Scientist: The target is a TOBE domain protein from Cyanophyceae: MVTHDQEEAMSLSDRIAVMHEGRIEQIGTPNEIYEHPQTPFVADFIGDTNLFTGQVEAVDQTSQLIVTETGLKIEAYPKQHTQTPPNSDIQVGDAVVVSVRPEKISLNSYPVSGAVNCFEGRVINTMYLGTHLQYIVQLISGEQLTVQQSKTNEAITDGDTPIYVCWQPTDCLALSKQN

The starting nanobody, numbered sequentially along its chain, is: QVQLVESGGGLVQAGGSLRLSCAASGRSISSYDMGWFRQAQGKEREFVATILRSGRFSYYTNSVKGRFTISRDDATNTVYLQMNSLKPEDTAIYYCAAEARGGVYDELREEDVDYWGQGTQVTVSS

Modelled complex:
């Protein structure tokens, strides 16, 4: 089933067609759509995600440096999640949206060694959702993001203590803003 | 806590080269964006270079672009500044810096630095 501006799930042989403005935006299994959305629209409609609007500042042979609207610098790897050839959609200066799922983000009391994307912030909300915790974090850059953590012995509820939200470049996607 | 110790400063002739080292202890530099600042006598401390914690992207102040190269070796917990084509204007105390918070600006800002070295003097004679 297909509709404009709405998420649709079509489960014939475990495949979904995601439609936007009368066009197929993406088609694939639920897992393919969730883990490898091709556009920001698809990423936003399939499950919870954090979205950062930004611009590609630099590219080397293996990674992209994206600067968000507030100046946050995020590194992403371009090739690991799609059939799209390297550099086919993303060049320096391009407008992009970075998508990172809340469960891919770790929340830590100290900067994590080897964590390429690692940013200081403060927990501003904590929700206990049965088998997991959900945190809303205010980054020093000004962005807010959601972190989902499996149940632990201690929830972090002290909003005055610095914390670090971290993820690897393989755990986020830089998606072109072009429709 | 992170302790940063610079070395490699000294006197050098204009047009010469010098390599600064910054040895870190206490924690791995892989947790930090690393940089260099410098302070000439009677001047404010100014940004020179940053290398992000991935080691893949670096920034330089305009006056040193093409002449200076920042690098990091996380296995030896050391940051370097290779300074080529030195000019008398490069004379300063050079400071190593570490920042954990993740960059919001193109260059490290002095107020965002978590750990500083003690500095090493570089003097470039004409």
């Amino acid at each position: 089933m297909v509709t404009h501006d709405q998420e649709e799930a079509m489960s014939l042989s475990d495949r979904i067609a995601v439609m936007h403005e009368g066009r197929i935006e993406q088609i694939g299994t639920p897992n393919e759509i969730y883990e490898h959305p091709q556009t920001p629209f698809v990423a936003d409609f399939i499950g919870d995600t954090n979205l950062f609007t930004g611009q590609v500042e630099a590219v080397d042979q293996t990674s992209q440096l994206i600067v968000t609207e507030t100046g946050l610098k995020i590194e992403a790897y371009p090739k690991q999640h799609t059939q799209t050839p390297p550099n086919s959609d993303i060049q320096v200066g391009d407008a992009v949206v970075v998508s990172v799922r809340p469960e891919k983000i770790s929340l830590n009391s100290y900067p994590v060694s080897g964590a390429v994307n690692c940013f200081e912030g403060r927990v501003i909300n904590t929700m206990y959702l049965g088998t997991h915790l959900q945190y809303i974090v205010q980054l020093i850059s000004g962005e807010q993001l959601t972190v989902q953590q499996s149940k632990t012995n201690e929830a972090i509820t002290d909003g005055d203590t610095p914390i670090y939200v971290c993820w690897q470049p393989t755990d986020c996607l830089a998606l072109s803003k072009q429709n | 806590q992170v302790q940063l110790v610079e070395s490699g400063g000294g006197l050098v002739q204009a047009g010469g080269s010098l390599r600064l080292s910054c040895a870190a202890s206490g924690r791995s530099i892989s947790s930090y964006d690393m940089g260099w600042f410098r302070q000439a006598q009677g001047k404010e401390r100014e940004f020179v270079a940053t290398i992000l914690r991935s080691g893949r992207f670096s920034y330089y102040t305009n006056s040193v672009k093409g002449r200076f190269t920042i690098s990091r070796d996380d296995a030896t917990n050391t940051v370097y500044l290779q300074m080529n084509s030195l000019k008398p204007e490069d004379t300063a105390i050079y400071y190593c810096a570490a920042e954990a918070r993740g960059g919001v600006y193109d260059e490290l800002r002095e107020e965002d630095v978590d750990y500083w070295g003690q500095g090493t003097q570089v003097t470039v004679s004409s």

Colleague: Every structure here, and every gain, loss or tie in binding, is computed rather than measured.

Scientist: Which is predicted to bind more tightly, the starting design or its L52F/V104F/D106Y variant?

Colleague: The starting design, by far. The variant has no reliable placement on the target. Originally, Leu52 in CDR2 rests against target Leu65, while in CDR3 Val104 grazes the surface and Asp106 sits near the like-charged target Glu57. The added aromatic rings may be hard to accommodate together in this setting.

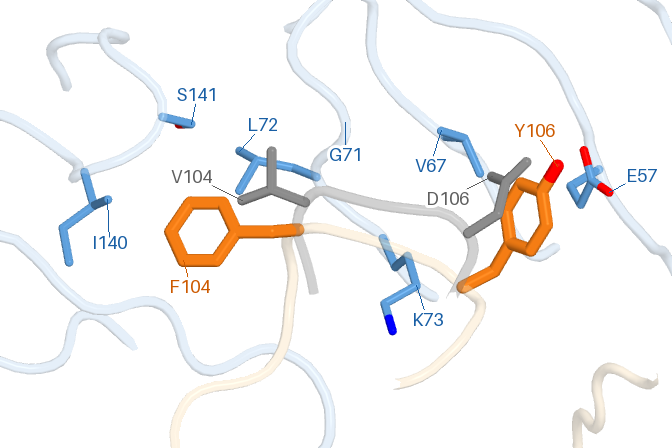
V104F and D106Y near target Glu57, Gly71 and Lys73, with old side chains gray, new ones orange and target residues blue. In every panel, a dashed line is a polar contact in that particular model; only those that persist from model to model count as bonds in the text.

Scientist: Would S30N/R53S/S54A be expected to mature affinity?

Colleague: No, predicted affinity erodes sharply, and the binding position becomes uncertain. Ser30 in CDR1 normally hydrogen-bonds to the backbone of target Gly114. In CDR2, Arg53 and Ser54 lie against target Val116, and Ser54 hydrogen-bonds to target Glu75, which alanine's side chain cannot do.

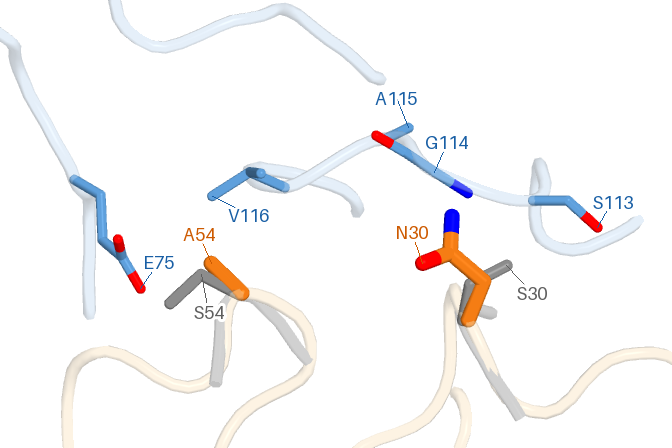
S30N and S54A overlaid on the earlier pose, near target Glu75, Gly114 and Val116.

Scientist: What is the predicted effect of L52F/G103M?

Colleague: Positive, so this becomes the working design. Phe52 keeps the contact with target Leu65 and also reaches target Lys73. Met103 retains glycine's backbone hydrogen bond with that lysine and adds side-chain contact. Binder Val104 now meets target Ile140, although binder Ser30 loses a bond to target Gly114. Covering the lysine's hydrocarbon stem may help, but neither change can be credited alone.

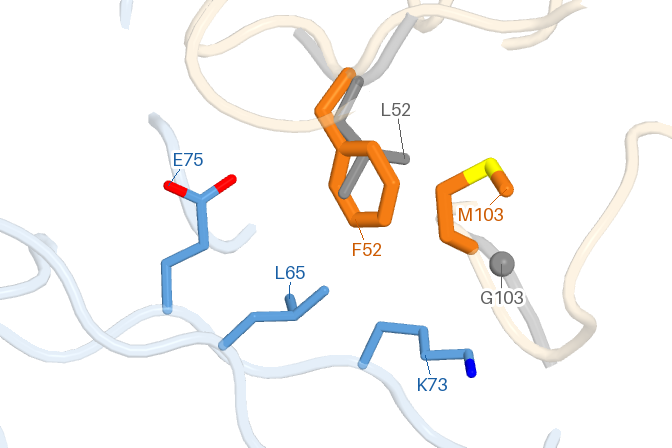
G103M and L52F beside target Leu65, Lys73 and Glu75.

Scientist: Does R27V/R101S/G102S retain less affinity than the working design?

Colleague: Yes, much less is predicted, with no dependable docking. Arg27 in CDR1 had hydrogen-bonded to the backbone of target Pro111. Arg101 in CDR3 had paired backbones with target Glu120 and leaned on it and Ile140, while binder Gly102 made only glancing contact. The shorter replacements for the arginines probably lack the reach.

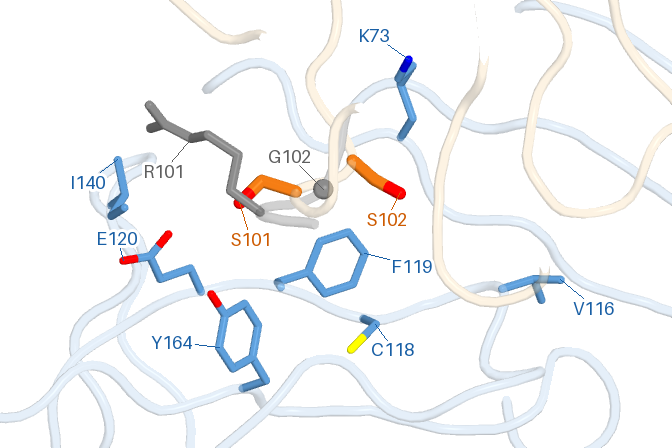
R101S and G102S near target Phe119, Glu120 and Ile140.

Scientist: Evaluate R53F/R101V: better binder, worse or equivalent?

Colleague: Much worse in the prediction, which finds no convincing complex. Binder Arg53 had covered target Val116, and binder Arg101 had lain along target Glu120. Hydrophobic replacements remove positive charge from an acidic surface, which may contribute.

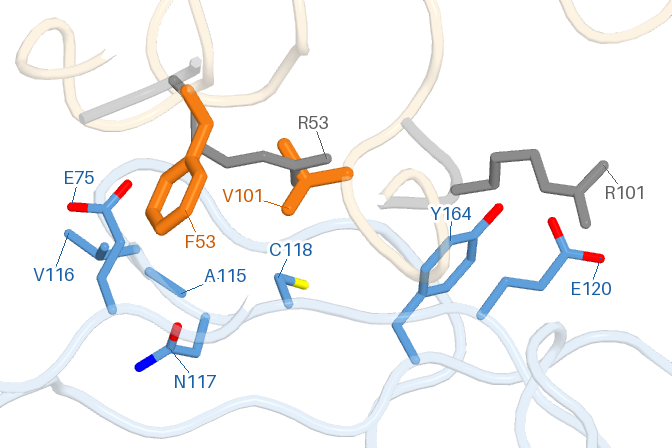
R101V and R53F overlaid on the earlier pose, near target Glu75, Val116 and Glu120.

Scientist: Compare S30L/R101W with the working design. Which should bind more tightly?

Colleague: The working design is strongly favored, and the variant's predicted placement is unreliable. Binder Ser30 only brushes the target here, so the change at 101 is the likelier cause. Tryptophan is large, but lacks arginine's flexibility and charge beside target Glu120.

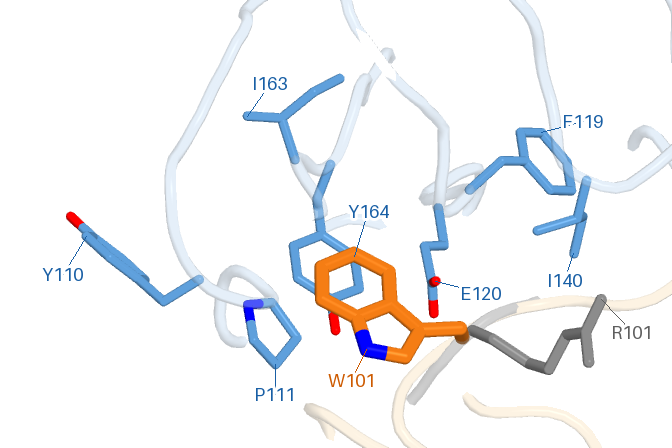
R101W overlaid on the earlier pose, near target Phe119, Glu120 and Tyr164.

Scientist: Would R27E/S31A/R101Y count as affinity maturation?

Colleague: No, predicted affinity falls steeply and no clear binding mode emerges. Glutamate cannot donate binder Arg27's hydrogen bond to target Pro111, and alanine lacks the hydroxyl that binder Ser31 offers target Ser113. With Arg101 also replaced, both CDR1 and CDR3 may lose their hold.

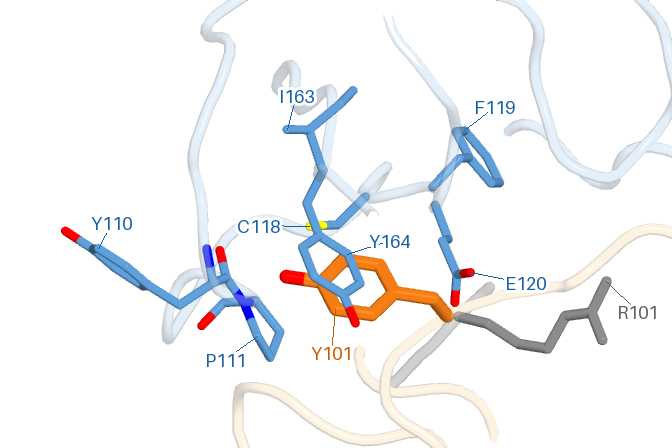
R101Y overlaid on the earlier pose, near target Pro111, Phe119 and Glu120.

Scientist: What does F52L/M103L/V104P do to predicted binding?

Colleague: Improves it, and all these changes carry forward. The restored Leu52 touches target Leu65 and Lys73, as phenylalanine did. Leu103 hydrogen-bonds to Lys73 through its backbone, while its side chain moves to target Ile140. Pro104 sits against target Gly71 and Ser141, where valine met Ile140 and Ser141.

Binder Tyr105 gains a backbone bond to Lys73, and Ser30 regains its bond to target Gly114. Against that, binder Tyr59 and Asp106 lose polar links to Lys73, and Arg101 leaves Ile140. Proline may steady CDR3 in this arrangement, though its contribution is not isolated.

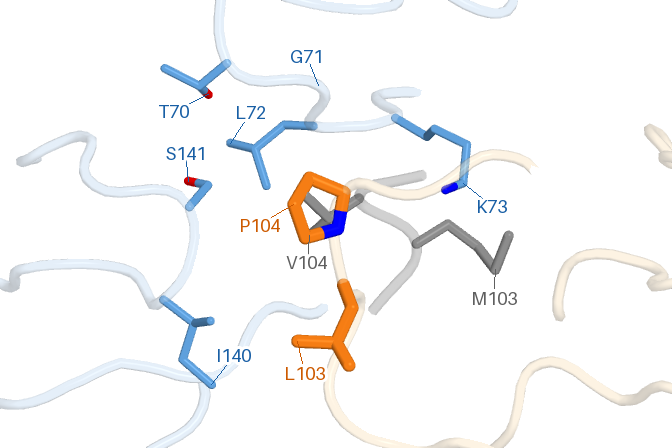
V104P and M103L among target Gly71, Lys73, Ile140 and Ser141.

Scientist: Is F57H/Y59R expected to retain less affinity?

Colleague: Yes, far less. In CDR2, Phe57 had spread over target Ala58, Val59, Gln64, Leu65 and Glu75. Histidine keeps Leu65 and Glu75 and hydrogen-bonds to target Ser63. Arg59 forms a salt bridge with target Glu57, but gives up tyrosine's close fit against Glu57 and Lys73. The new polar links apparently cannot repay the lost aromatic coverage.

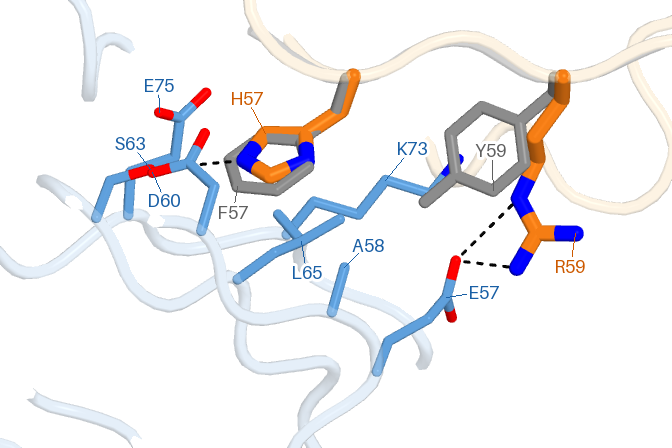
F57H and Y59R near target Glu57, Ser63, Leu65 and Lys73.

Scientist: How does R27Y/S28K/L52F rate: better, worse or equivalent?

Colleague: Far worse by prediction, with no trustworthy docked structure. Binder Ser28 only skims target Ser113, and Phe52 has already been accommodated beside target Leu65. That casts suspicion on losing binder Arg27's bond to target Pro111, without proving it.

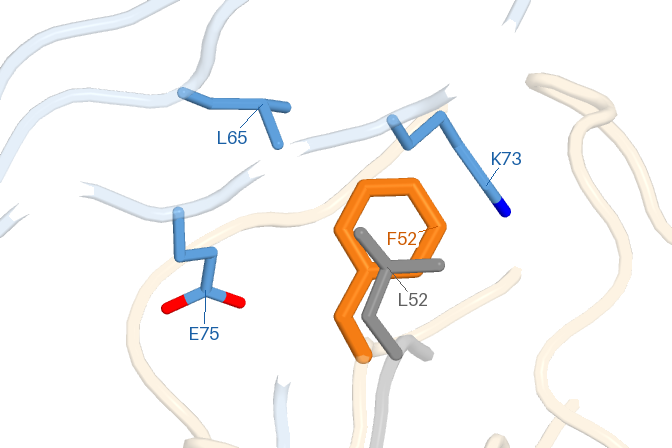
L52F beside target Leu65, Lys73 and Glu75.

Scientist: Which has the tighter predicted binding, P104F/D106Y or the working design?

Colleague: The working design, by a wide margin. Phe104 reaches target Glu57, Val67 and Lys73 and pairs backbones with Gly71. Tyr106 replaces the charge repulsion at Glu57 with a hydrogen bond. However, binder Tyr59 loses its own bond to Glu57 and its contact with Lys73, so the new rings may be competing with it.

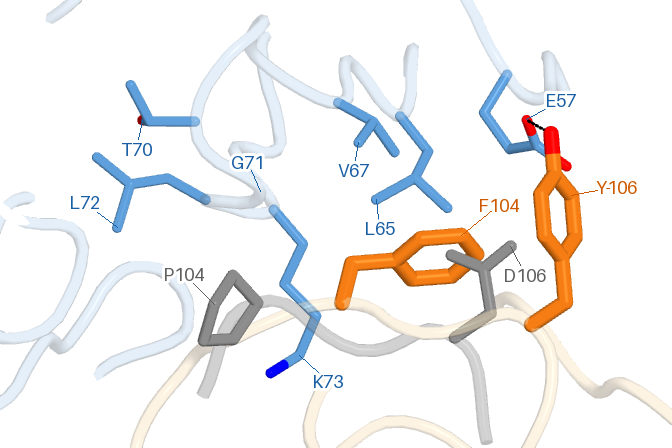
P104F and D106Y near target Glu57, Val67, Gly71 and Lys73.

Scientist: Would L103M/P104F/D106Y be an affinity-maturing combination?

Colleague: No, it heavily erodes predicted affinity. Tyr106 again bonds to target Glu57 as binder Tyr59 lets go. Met103 and Phe104 now only graze the target around Gly71 and Leu72, and Leu103's contacts with target Lys73 and Ile140 are gone, suggesting a poorly seated loop.

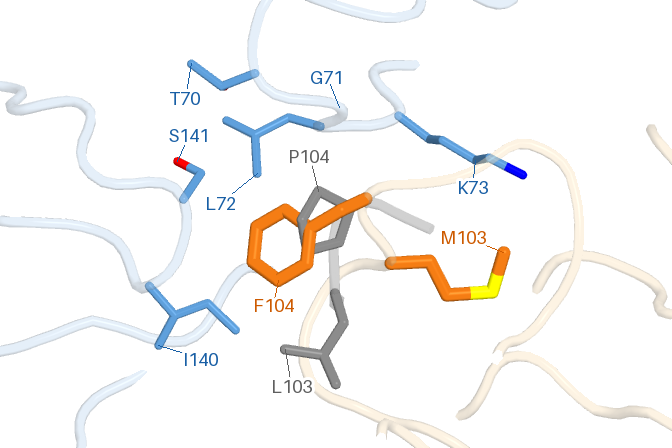
P104F and L103M near target Gly71, Leu72, Lys73 and Ile140.

Scientist: What effect is expected from R53L/R101Y/Y105E?

Colleague: Negative, strongly so, and the binding site is left in doubt. The binder gives up the arginines facing target Val116 and Glu120, and changes the residue whose backbone bonds to target Lys73. The shift toward negative charge probably suits this acidic target poorly.

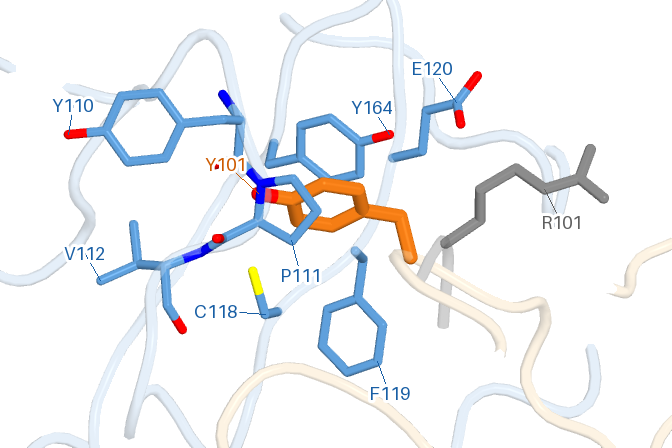
R101Y overlaid on the earlier pose, near target Tyr110, Phe119 and Glu120.

Scientist: Does S31G/P104F hold less predicted affinity than the working design?

Colleague: Yes, much less. Gly31 loses serine's hydrogen bonds to target Pro111 and Ser113, and binder Arg27 also releases Pro111. Phe104 reaches target Glu57, Val67 and Lys73, while binder Tyr59 loses its bond to Glu57. New links, including a salt bridge from binder Asp33 to Lys73, apparently fail to compensate.

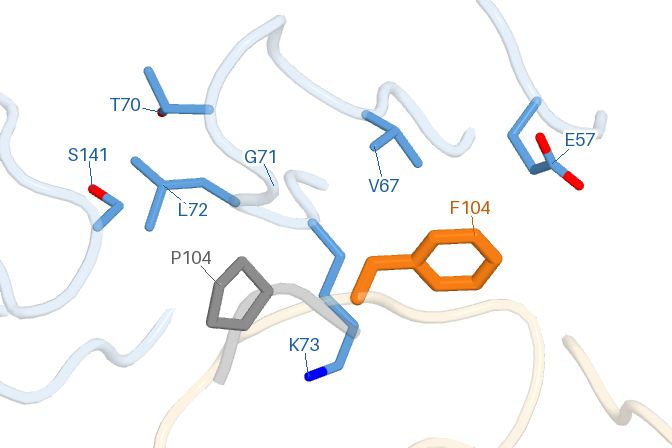
P104F near target Glu57, Val67, Gly71 and Lys73.

Scientist: Evaluate S30R/F57W: better, worse or equivalent?

Colleague: About equivalent in predicted binding, so the working design stays. Arg30 preserves serine's backbone pairing with target Gly114. Trp57 covers much of phenylalanine's patch, extends to target Asp60 and Ser63, and hydrogen-bonds to Glu75. Meanwhile, binder Ser31 loses a bond to target Ser113 and binder Leu52 leaves target Leu65. The gains and losses may cancel.

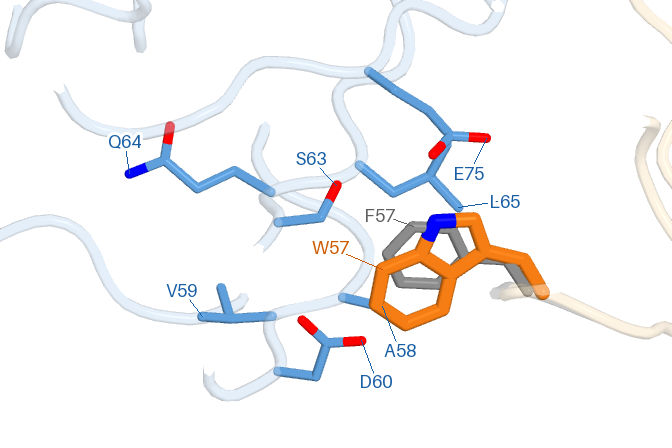
F57W against target Ala58, Val59, Leu65 and Glu75.

Scientist: Between L52F/P104F/D106Y and the working design, which should bind more tightly?

Colleague: Neither; the predictions are about level, and the working design stands. Phe52 keeps leucine's contacts with target Leu65 and Lys73. Phe104 and Tyr106 engage target Glu57 in place of binder Tyr59, and binder Asp33 forms a salt bridge with Lys73.

Only L52F separates this from the much poorer P104F/D106Y variant, so Phe52 helps in this setting, although its own contacts do not show why. The first trial had the same aromatic residues but glycine at 103, suggesting that Leu103 matters too.

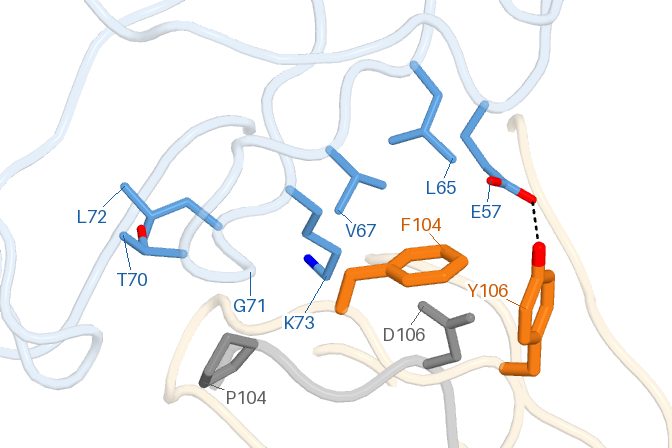
P104F and D106Y beside target Glu57, Leu65, Val67 and Lys73.

Scientist: Would L52I/R53V/P104T be predicted to mature affinity?

Colleague: No, predicted affinity drops greatly, with no credible binding arrangement. The original residues met target Leu65 and Lys73, Val116, and Gly71 and Ser141, respectively. Each replacement branches close to the backbone and might distort its loop, but the cause cannot be singled out.

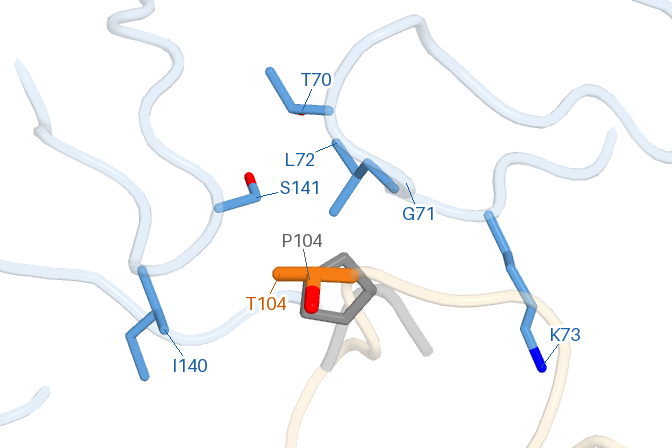
P104T near target Gly71, Lys73 and Ser141.

Scientist: Which design comes out best overall?

Colleague: The one from the eighth trial, differing from the start by G103L/V104P. It has a confidently modelled interface and is predicted to bind far better: QVQLVESGGGLVQAGGSLRLSCAASGRSISSYDMGWFRQAQGKEREFVATILRSGRFSYYTNSVKGRFTISRDDATNTVYLQMNSLKPEDTAIYYCAAEARGLPYDELREEDVDYWGQGTQVTVSS

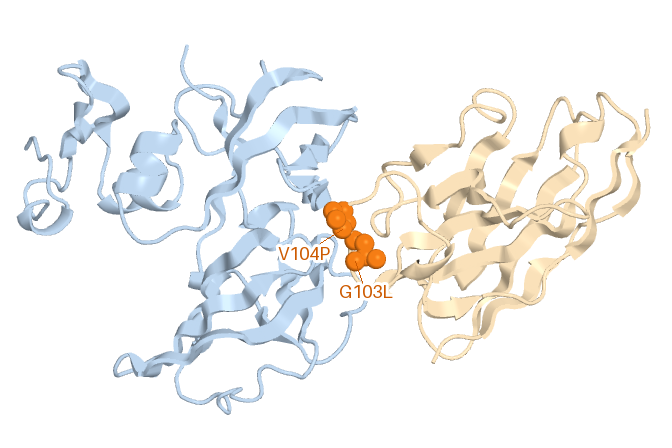
The final complex, with the target pale blue, the binder pale orange and side chains that differ from the start as orange spheres.

Scientist: What does this target want from a binder?

Colleague: In CDR3, the predictions favor leucine at 103 against target Ile140, proline at 104 beside target Gly71 and Ser141, and backbone hydrogen bonds to target Lys73.

In CDR2, they favor a large aromatic at 57 and leucine or phenylalanine at 52, around target Leu65. Tyr59 suits target Glu57 and Lys73, while Ser54 and Arg56 supply polar partners for target Glu75 and Asp60. In CDR1, Ser31 bonds to the target loop around Pro111 and Ser113, whereas position 30 can accept arginine.

They also favor keeping binder Arg27, Arg53 and Arg101. Every variant replacing any of them lacks a reliable placement, though each has other changes too. Avoid trading aromatic coverage for polar links in CDR2, or adding rings at 104 and 106 without suitable neighbors. Even with Phe52 and Leu103, those rings only match the working design's predicted binding.